Mutating a minibinder against a tail assembly chaperone

The surface this binder covers on its target, a tail assembly chaperone, is made of helices and a short loop, with nonpolar side chains lying among polar and charged ones. The binder is a helical miniprotein of 78 residues. All structures and outcomes here are computed predictions, with no experimental measurement behind them.

Target sequence: MLVKINGKKLHLTTFEVETTVKNVRACLKAQKVFAKLSIAINKVKDDDDQSILDVLTAQENLLDEEEKFLKKILHLSDAQVDKIEDSAPEDVSEFVTDLIGKILQVDDSKSDND

Starting binder: SLTRAEQYLYTAIKNYDYLVEQVVRDSLQAVFPDQADRLFAEYKSLDPREKLAMHMAILRARQAWDAAGGRERARRNQ

Predicted complex (target, then binder):
Amino acid sequence: MLVKINGKKLHLTTFEVETTVKNVRACLKAQKVFAKLSIAINKVKDDDDQSILDVLTAQENLLDEEEKFLKKILHLSDAQVDKIEDSAPEDVSEFVTDLIGKILQVDDSKSDND
Amino acid sequence: SLTRAEQYLYTAIKNYDYLVEQVVRDSLQAVFPDQADRLFAEYKSLDPREKLAMHMAILRARQAWDAAGGRERARRNQ
Repeated sequence: MLVKINGKKLHLTTFEVETTVKNVRACLKAQKVFAKLSIAINKVKDDDDQSILDVLTAQENLLDEEEKFLKKILHLSDAQVDKIEDSAPEDVSEFVTDLIGKILQVDDSKSDND
Repeated sequence: SLTRAEQYLYTAIKNYDYLVEQVVRDSLQAVFPDQADRLFAEYKSLDPREKLAMHMAILRARQAWDAAGGRERARRNQ
């Protein structure tokens, strides 16, 4: 089964991605990194320097993991990765989240096959 | 001026708004289940600075709710 995602906002092409076990595993791995950010945010306190650092660390890890995820699942060239590096972080995160939702079929109203 | 916790949360709101929204939604559902959908819609309509202020209030409410045993009470009532 193929899902389509339009990469125009990141200055990329339209991609077709297979909903294979390999790609589902990559989505789940990315979601675990998202969950770690959620955990860090829920624990943050102004008088706890470690909790503050944990939020920063989780954000850095999320940036790294989103780029790795997109390069892997979309088979990006080095030039395409450079375009991600030049993009606004919120645009990259929105794109990653939309792609994961399509592959995992979290919102059936957004499925290309429906 | 923003505290260090507020600075890093503000950065997360600006850079990862969708993911931060899910943290907000989960917190609202846990602490204010009867009002969660309304409060979440309000949160989504805010600009990033206003989102930060509301998120900090929600975070403090969730931490107080958890410290008072709210998670345990919610499990028993489910």

Each trial mutates the incumbent, meaning the best binder so far, and is compared with it.

Problem: What does T3N+R4I do, where the binder's opening loop meets helix 1?

Solution: Predicted binding is weaker, and the start remains the incumbent. The pair changes a small polar side chain and removes a positive charge, but neither design can be placed reliably on the target, so contacts offer no explanation.

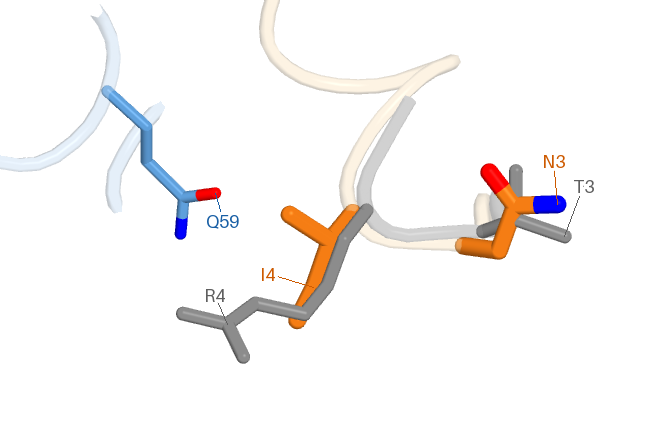
T3N+R4I near target Q59, with the old binder laid onto the new pose, old side chains in gray, new ones in orange and target residues in blue. The close-ups each come from a single predicted structure, whose polar contacts are dashed; the text follows the consensus of the predictions, so the two can differ.

Problem: How does A12I+L59M, in helices 1 and 4, compare?

Solution: It also weakens predicted binding and is dropped. Isoleucine adds bulk and methionine adds flexibility, but with the binder's placement still uncertain, the cause is unknown.

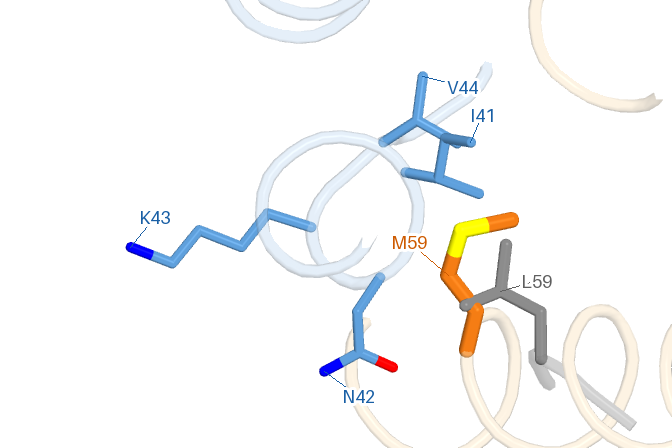
L59M beside target I41, N42, K43 and V44.

Problem: What follows from A5L in helix 1?

Solution: Predicted binding is far stronger, and A5L is carried forward. The previously unsettled binder now takes a definite position, with its L5 against target V44, D46 and I52. Leucine probably helps seat this version by reaching nonpolar surface in and beside the target loop that alanine is too short to cover.

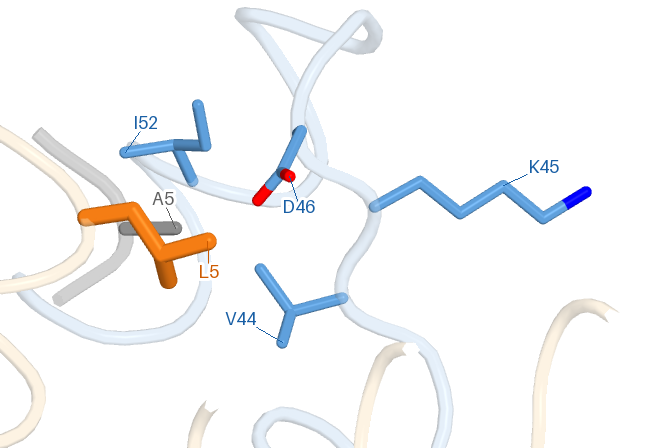
A5L with target V44, K45, D46 and I52.

Problem: What happens with L59K in helix 4?

Solution: The variant is predicted to bind far more weakly, so leucine stays. In the incumbent, binder L59 rests against target V44, whereas the lysine variant has no dependable placement. A charged group is plausibly a poor partner for this nonpolar spot.

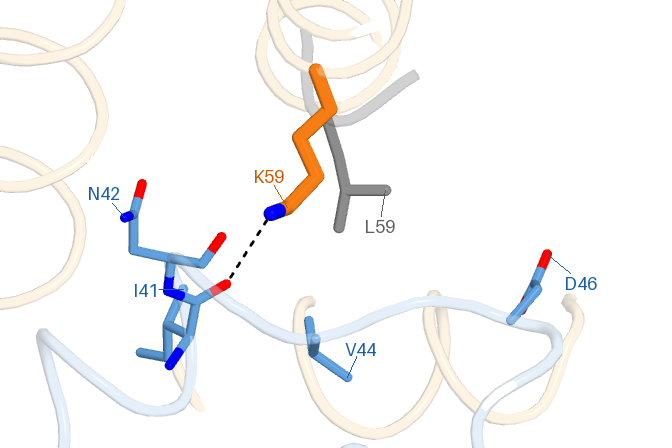
L59K near target I41, N42, V44 and D46.

Problem: How does the binder respond to R4L+Y16K, in helix 1 and the loop after it?

Solution: Predicted binding is much weaker, and the incumbent stands. Before the change, binder R4 forms a salt bridge with target D49, and binder Y16 lies against target L37, Q59, L62 and S93. Afterward, no clear binding arrangement emerges. Losing the charge pair or placing lysine among leucines could each be responsible.

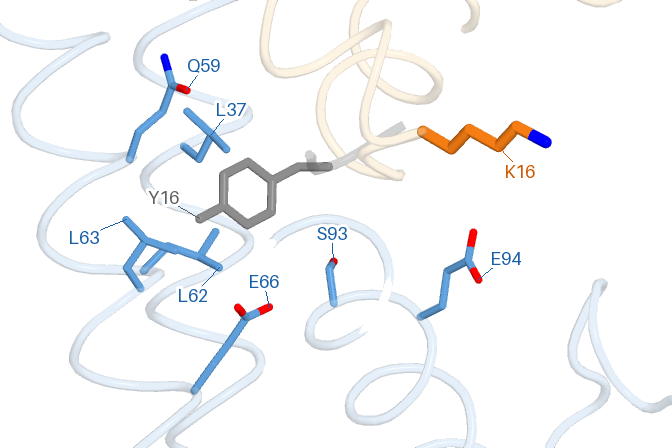
Y16K laid onto the incumbent's pose, among target residues including L37, Q59, L62 and S93.

Problem: What is the effect of N15R+L59D, in helices 1 and 4?

Solution: This pair is discarded because predicted binding is far weaker. The incumbent's N15 touches target P89 and its L59 touches target V44, but the variant cannot be positioned with confidence. Aspartate at 59 may cause the same difficulty as lysine, although the larger arginine at 15 could contribute.

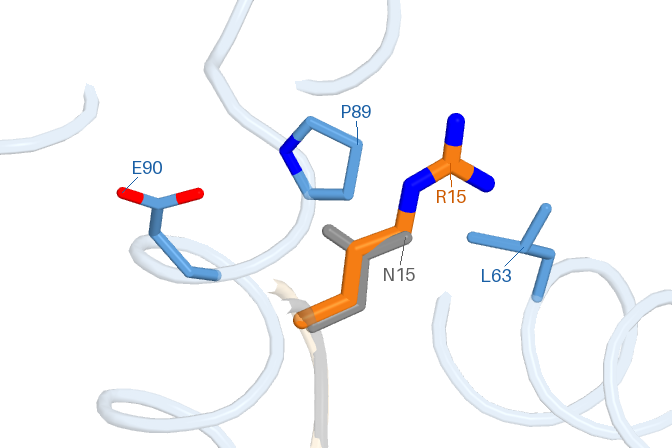
N15R laid onto the incumbent's pose, near target L63, P89 and E90.

Problem: Where does Y8V+Y16F, in helix 1 and the following loop, leave the design?

Solution: Predicted binding becomes far stronger, and both mutations join the incumbent. Binder V8 keeps the tyrosine's contacts with target I52 and L56 and its backbone hydrogen bond to target Q59, while adding target V55. Binder F16 still meets target L37, Q59 and L62, but trades S93 for L63. Both side chains lack tyrosine's hydroxyl and appear to suit these largely nonpolar patches, though neither can be credited alone.

Elsewhere, binder L5 gains target K45, binder L9 gains target I41, and binder N15 forms a backbone-to-backbone hydrogen bond with target E90. Binder T11 loses its packing with target Q59, as does binder V23 with target I41 and N42.

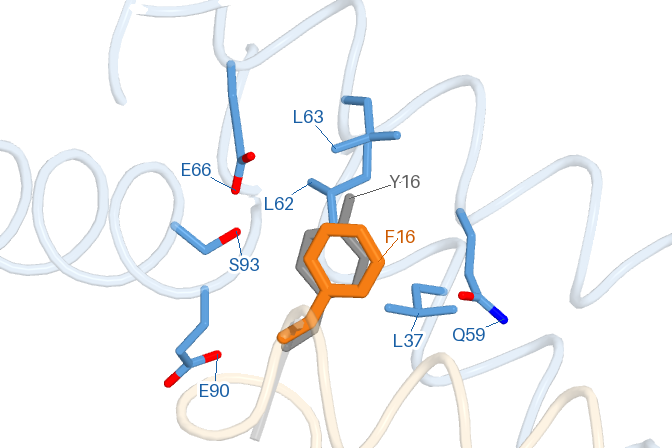
Y16F among target residues including L37, Q59, L62, L63 and S93.

Problem: What does Y18P do near the start of helix 2?

Solution: Predicted binding is about the same, and the mutation is not kept. Binder Y18 lies against target E94 and hydrogen-bonds to it, while proline touches target T97 instead. Proline is often tolerated in a helix's first turn, and the result suggests that this hydrogen bond is dispensable.

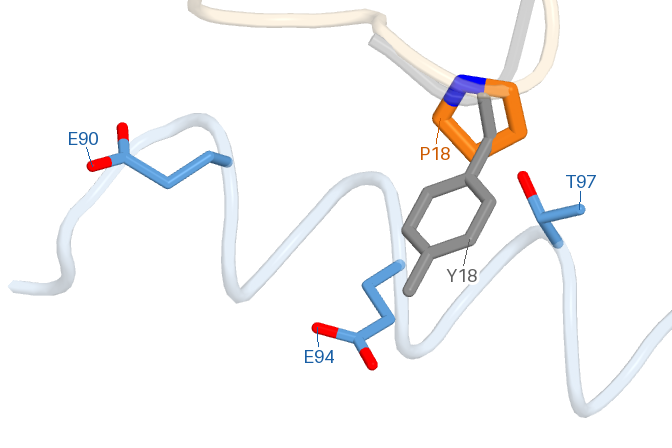
Y18P with target E90, E94 and T97.

Problem: How does R62Y in helix 4 fare?

Solution: It strengthens predicted binding and enters the incumbent. Binder R62 only grazes target N42, whereas tyrosine settles against it. A flat ring may offer the asparagine a broader, steadier surface than flexible arginine does. The gain comes even though binder L19 loses contact with target L62.

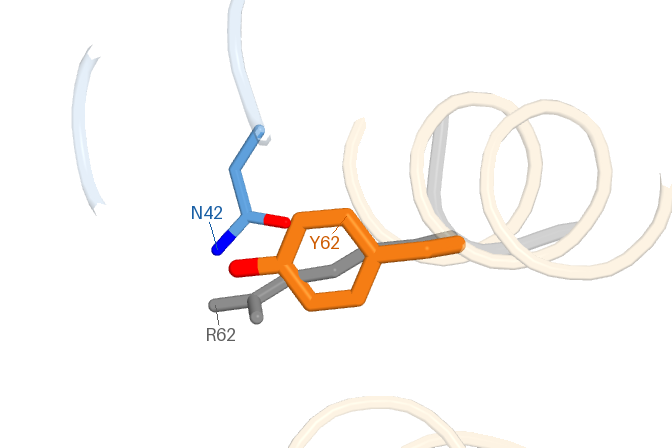
R62Y beside target N42.

Problem: What comes of R4Y+L9D, both in helix 1?

Solution: The prediction is for far weaker binding, so neither is retained. The incumbent's R4 pairs with target D49 and leans on target I52, while its L9 meets target I41. The variant has no trustworthy placement. Removing the salt bridge and putting a carboxylate beside isoleucine are both plausible causes, and this trial cannot separate them.

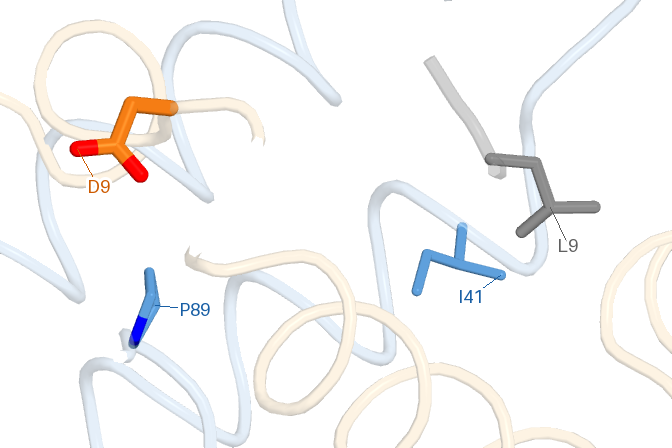
L9D laid onto the incumbent's pose, with target I41 and P89.

Problem: What changes with F16H+L19V, in the loop before helix 2 and in that helix?

Solution: Predicted binding is weaker, leaving the incumbent in place. Histidine keeps the contacts of binder F16 with target Q59, L62 and L63, adds target L37, and hydrogen-bonds to target S93. Valine keeps target F34 and also reaches target L37. These added contacts do not explain the decline. It may reflect the cost of burying a polar ring among leucines, or the loss of a hydrogen bond between binder T11 and target Q59.

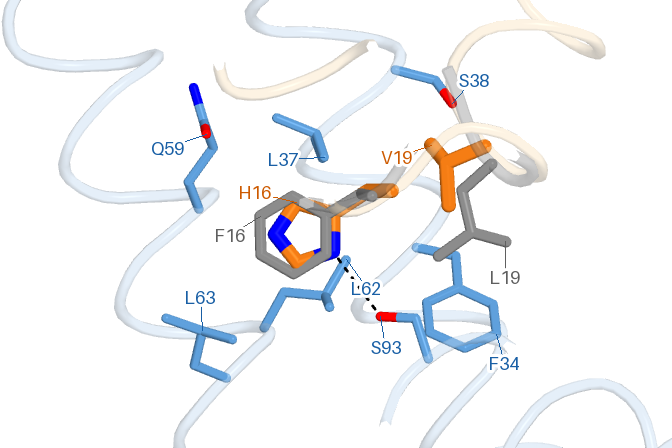
F16H+L19V with target residues including F34, L37, Q59, L62 and S93.

Problem: How does V8E in helix 1 affect the design?

Solution: It makes predicted binding far weaker, and valine is retained. Binder V8 sits against target I52, V55 and L56, with its backbone bonded to target Q59. With glutamate, the binder's position becomes uncertain. The likely reason is that this hydrocarbon patch would shield the negative charge from water without compensating for it.

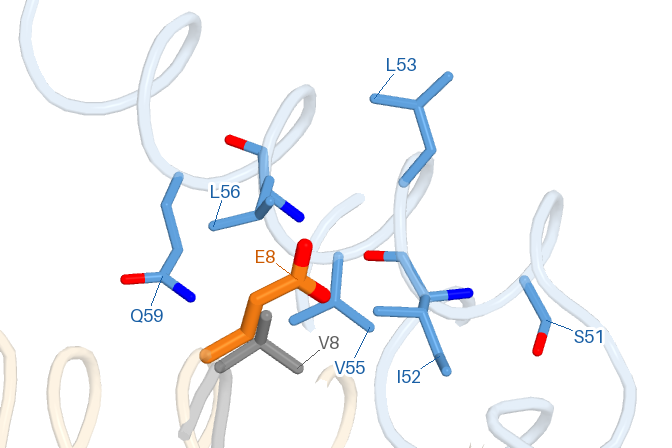
V8E laid onto the incumbent's pose, near target residues including I52, V55, L56 and Q59.

Problem: What results from D17P+Y18L at the start of helix 2?

Solution: Stronger predicted binding makes this variant the incumbent. Binder D17 has no consistent partner, but proline contacts target E90. Binder L18 keeps the contact that tyrosine now makes with target T97 and adds target E94. Removing a negative charge near these glutamates may help, as may proline's rigidity or leucine's fit, but their separate shares are unknown.

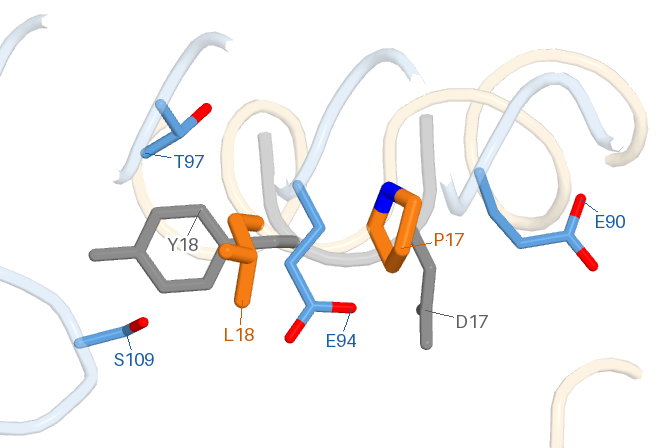
D17P+Y18L with target E90, E94, T97 and S109.

Problem: What does L5A+V23T, in helices 1 and 2, bring?

Solution: Predicted binding hardly moves, so the incumbent keeps L5 and V23. Alanine gives up target V44 and K45 but stays against target D46, forming a backbone hydrogen bond to it. Binder T23 keeps valine's contact with target S38 and adds a hydrogen bond. Target D46 also gains hydrogen bonds from binder T3 and the backbone of binder R4, while losing its salt bridge with binder R60.

Leucine at 5 makes a large difference in the starting design, yet here it is replaceable. The new polar contacts may compensate, or the interface may now depend less on this position.

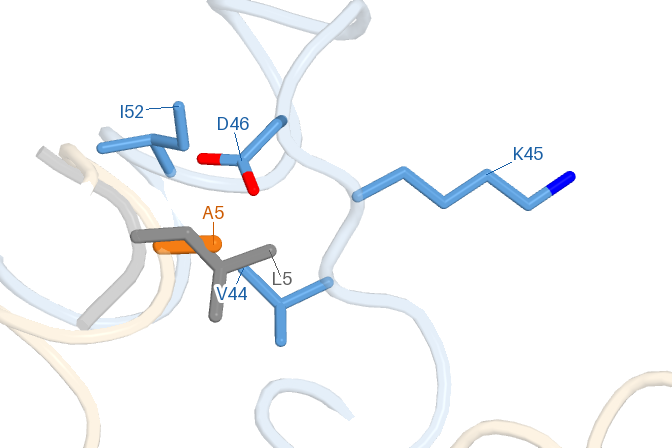
L5A with target V44, K45, D46 and I52.

Problem: How does T11I in helix 1 compare?

Solution: There is no appreciable change in predicted binding, and threonine stays. Either side chain only brushes target Q59, so the extra hydrocarbon apparently finds little to cover.

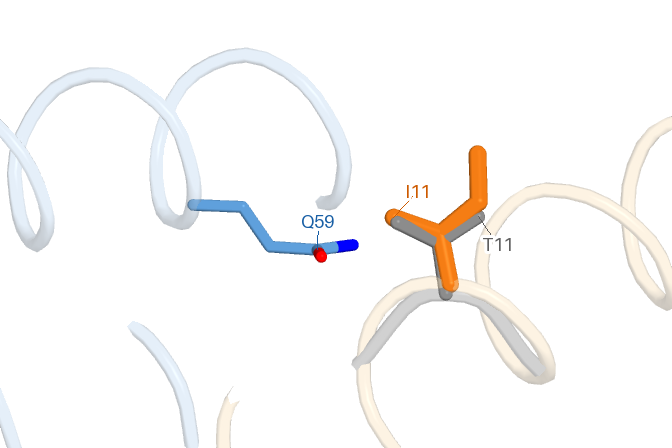
T11I beside target Q59.

Problem: What happens with L19M in helix 2?

Solution: Predicted binding stays roughly level, and the mutation is not adopted. Binder L19 touches target F34, and methionine keeps that contact while extending to target L62. Both nonpolar side chains seem to fit, with no evident benefit from the longer reach.

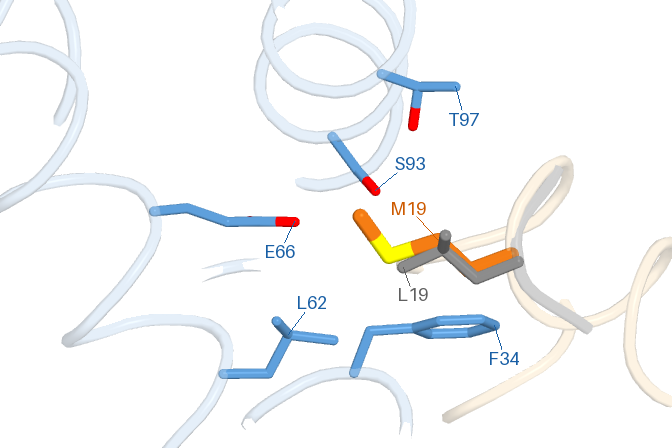
L19M among target F34, L62, E66, S93 and T97.

The best design overall carries A5L+Y8V+Y16F+D17P+Y18L+R62Y. Its predicted binding is far stronger than that of the start, and its interface is modelled with confidence.

Final binder: SLTRLEQVLYTAIKNFPLLVEQVVRDSLQAVFPDQADRLFAEYKSLDPREKLAMHMAILRAYQAWDAAGGRERARRNQ

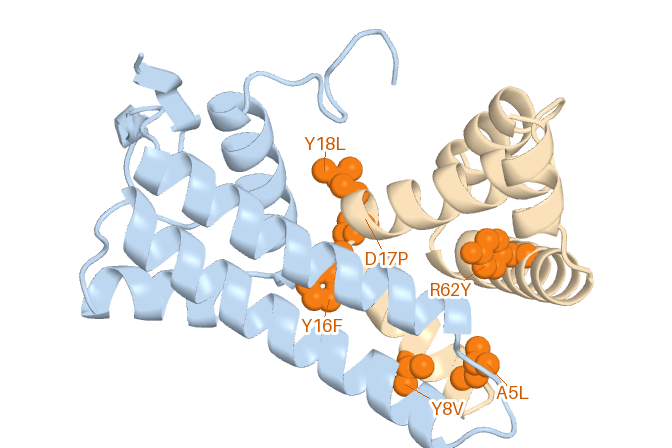
The whole final complex, with the target in pale blue, the binder in pale orange and side chains that differ from the start as orange spheres.

For this target, the predictions favor a nonpolar center: a compact side chain such as valine at binder position 8 against target I52, V55 and L56, and phenylalanine at 16 against target Q59, L62, L63 and E66. Around these, binder L9 meets target I41, and leucine or methionine at 19 meets target F34. Binder L5 covers the target loop from V44 to D46, although alanine serves about as well in a later design that also has T23.

Toward the edges, the predictions favor binder P17 and L18 together beside target E90, E94 and T97, and binder L59 and Y62 against target N42. The final model also has salt bridges from binder R4 and R60 to target D49 and D46 respectively, backbone hydrogen bonds from binder V8 and A12 to target Q59, and hydrogen bonds from binder Q63 to the target backbone at N42 and V44. None of these polar links is tested in isolation.

The clearest things to avoid are glutamate at binder position 8 and lysine at 59. Charges at 9 or 16, histidine at 16 and replacement of R4 also accompany weaker predicted binding, though only in combination with other mutations. An added contact or hydrogen bond is not enough by itself, and the predictions generally favor side chains that match the polarity of the surface they cover.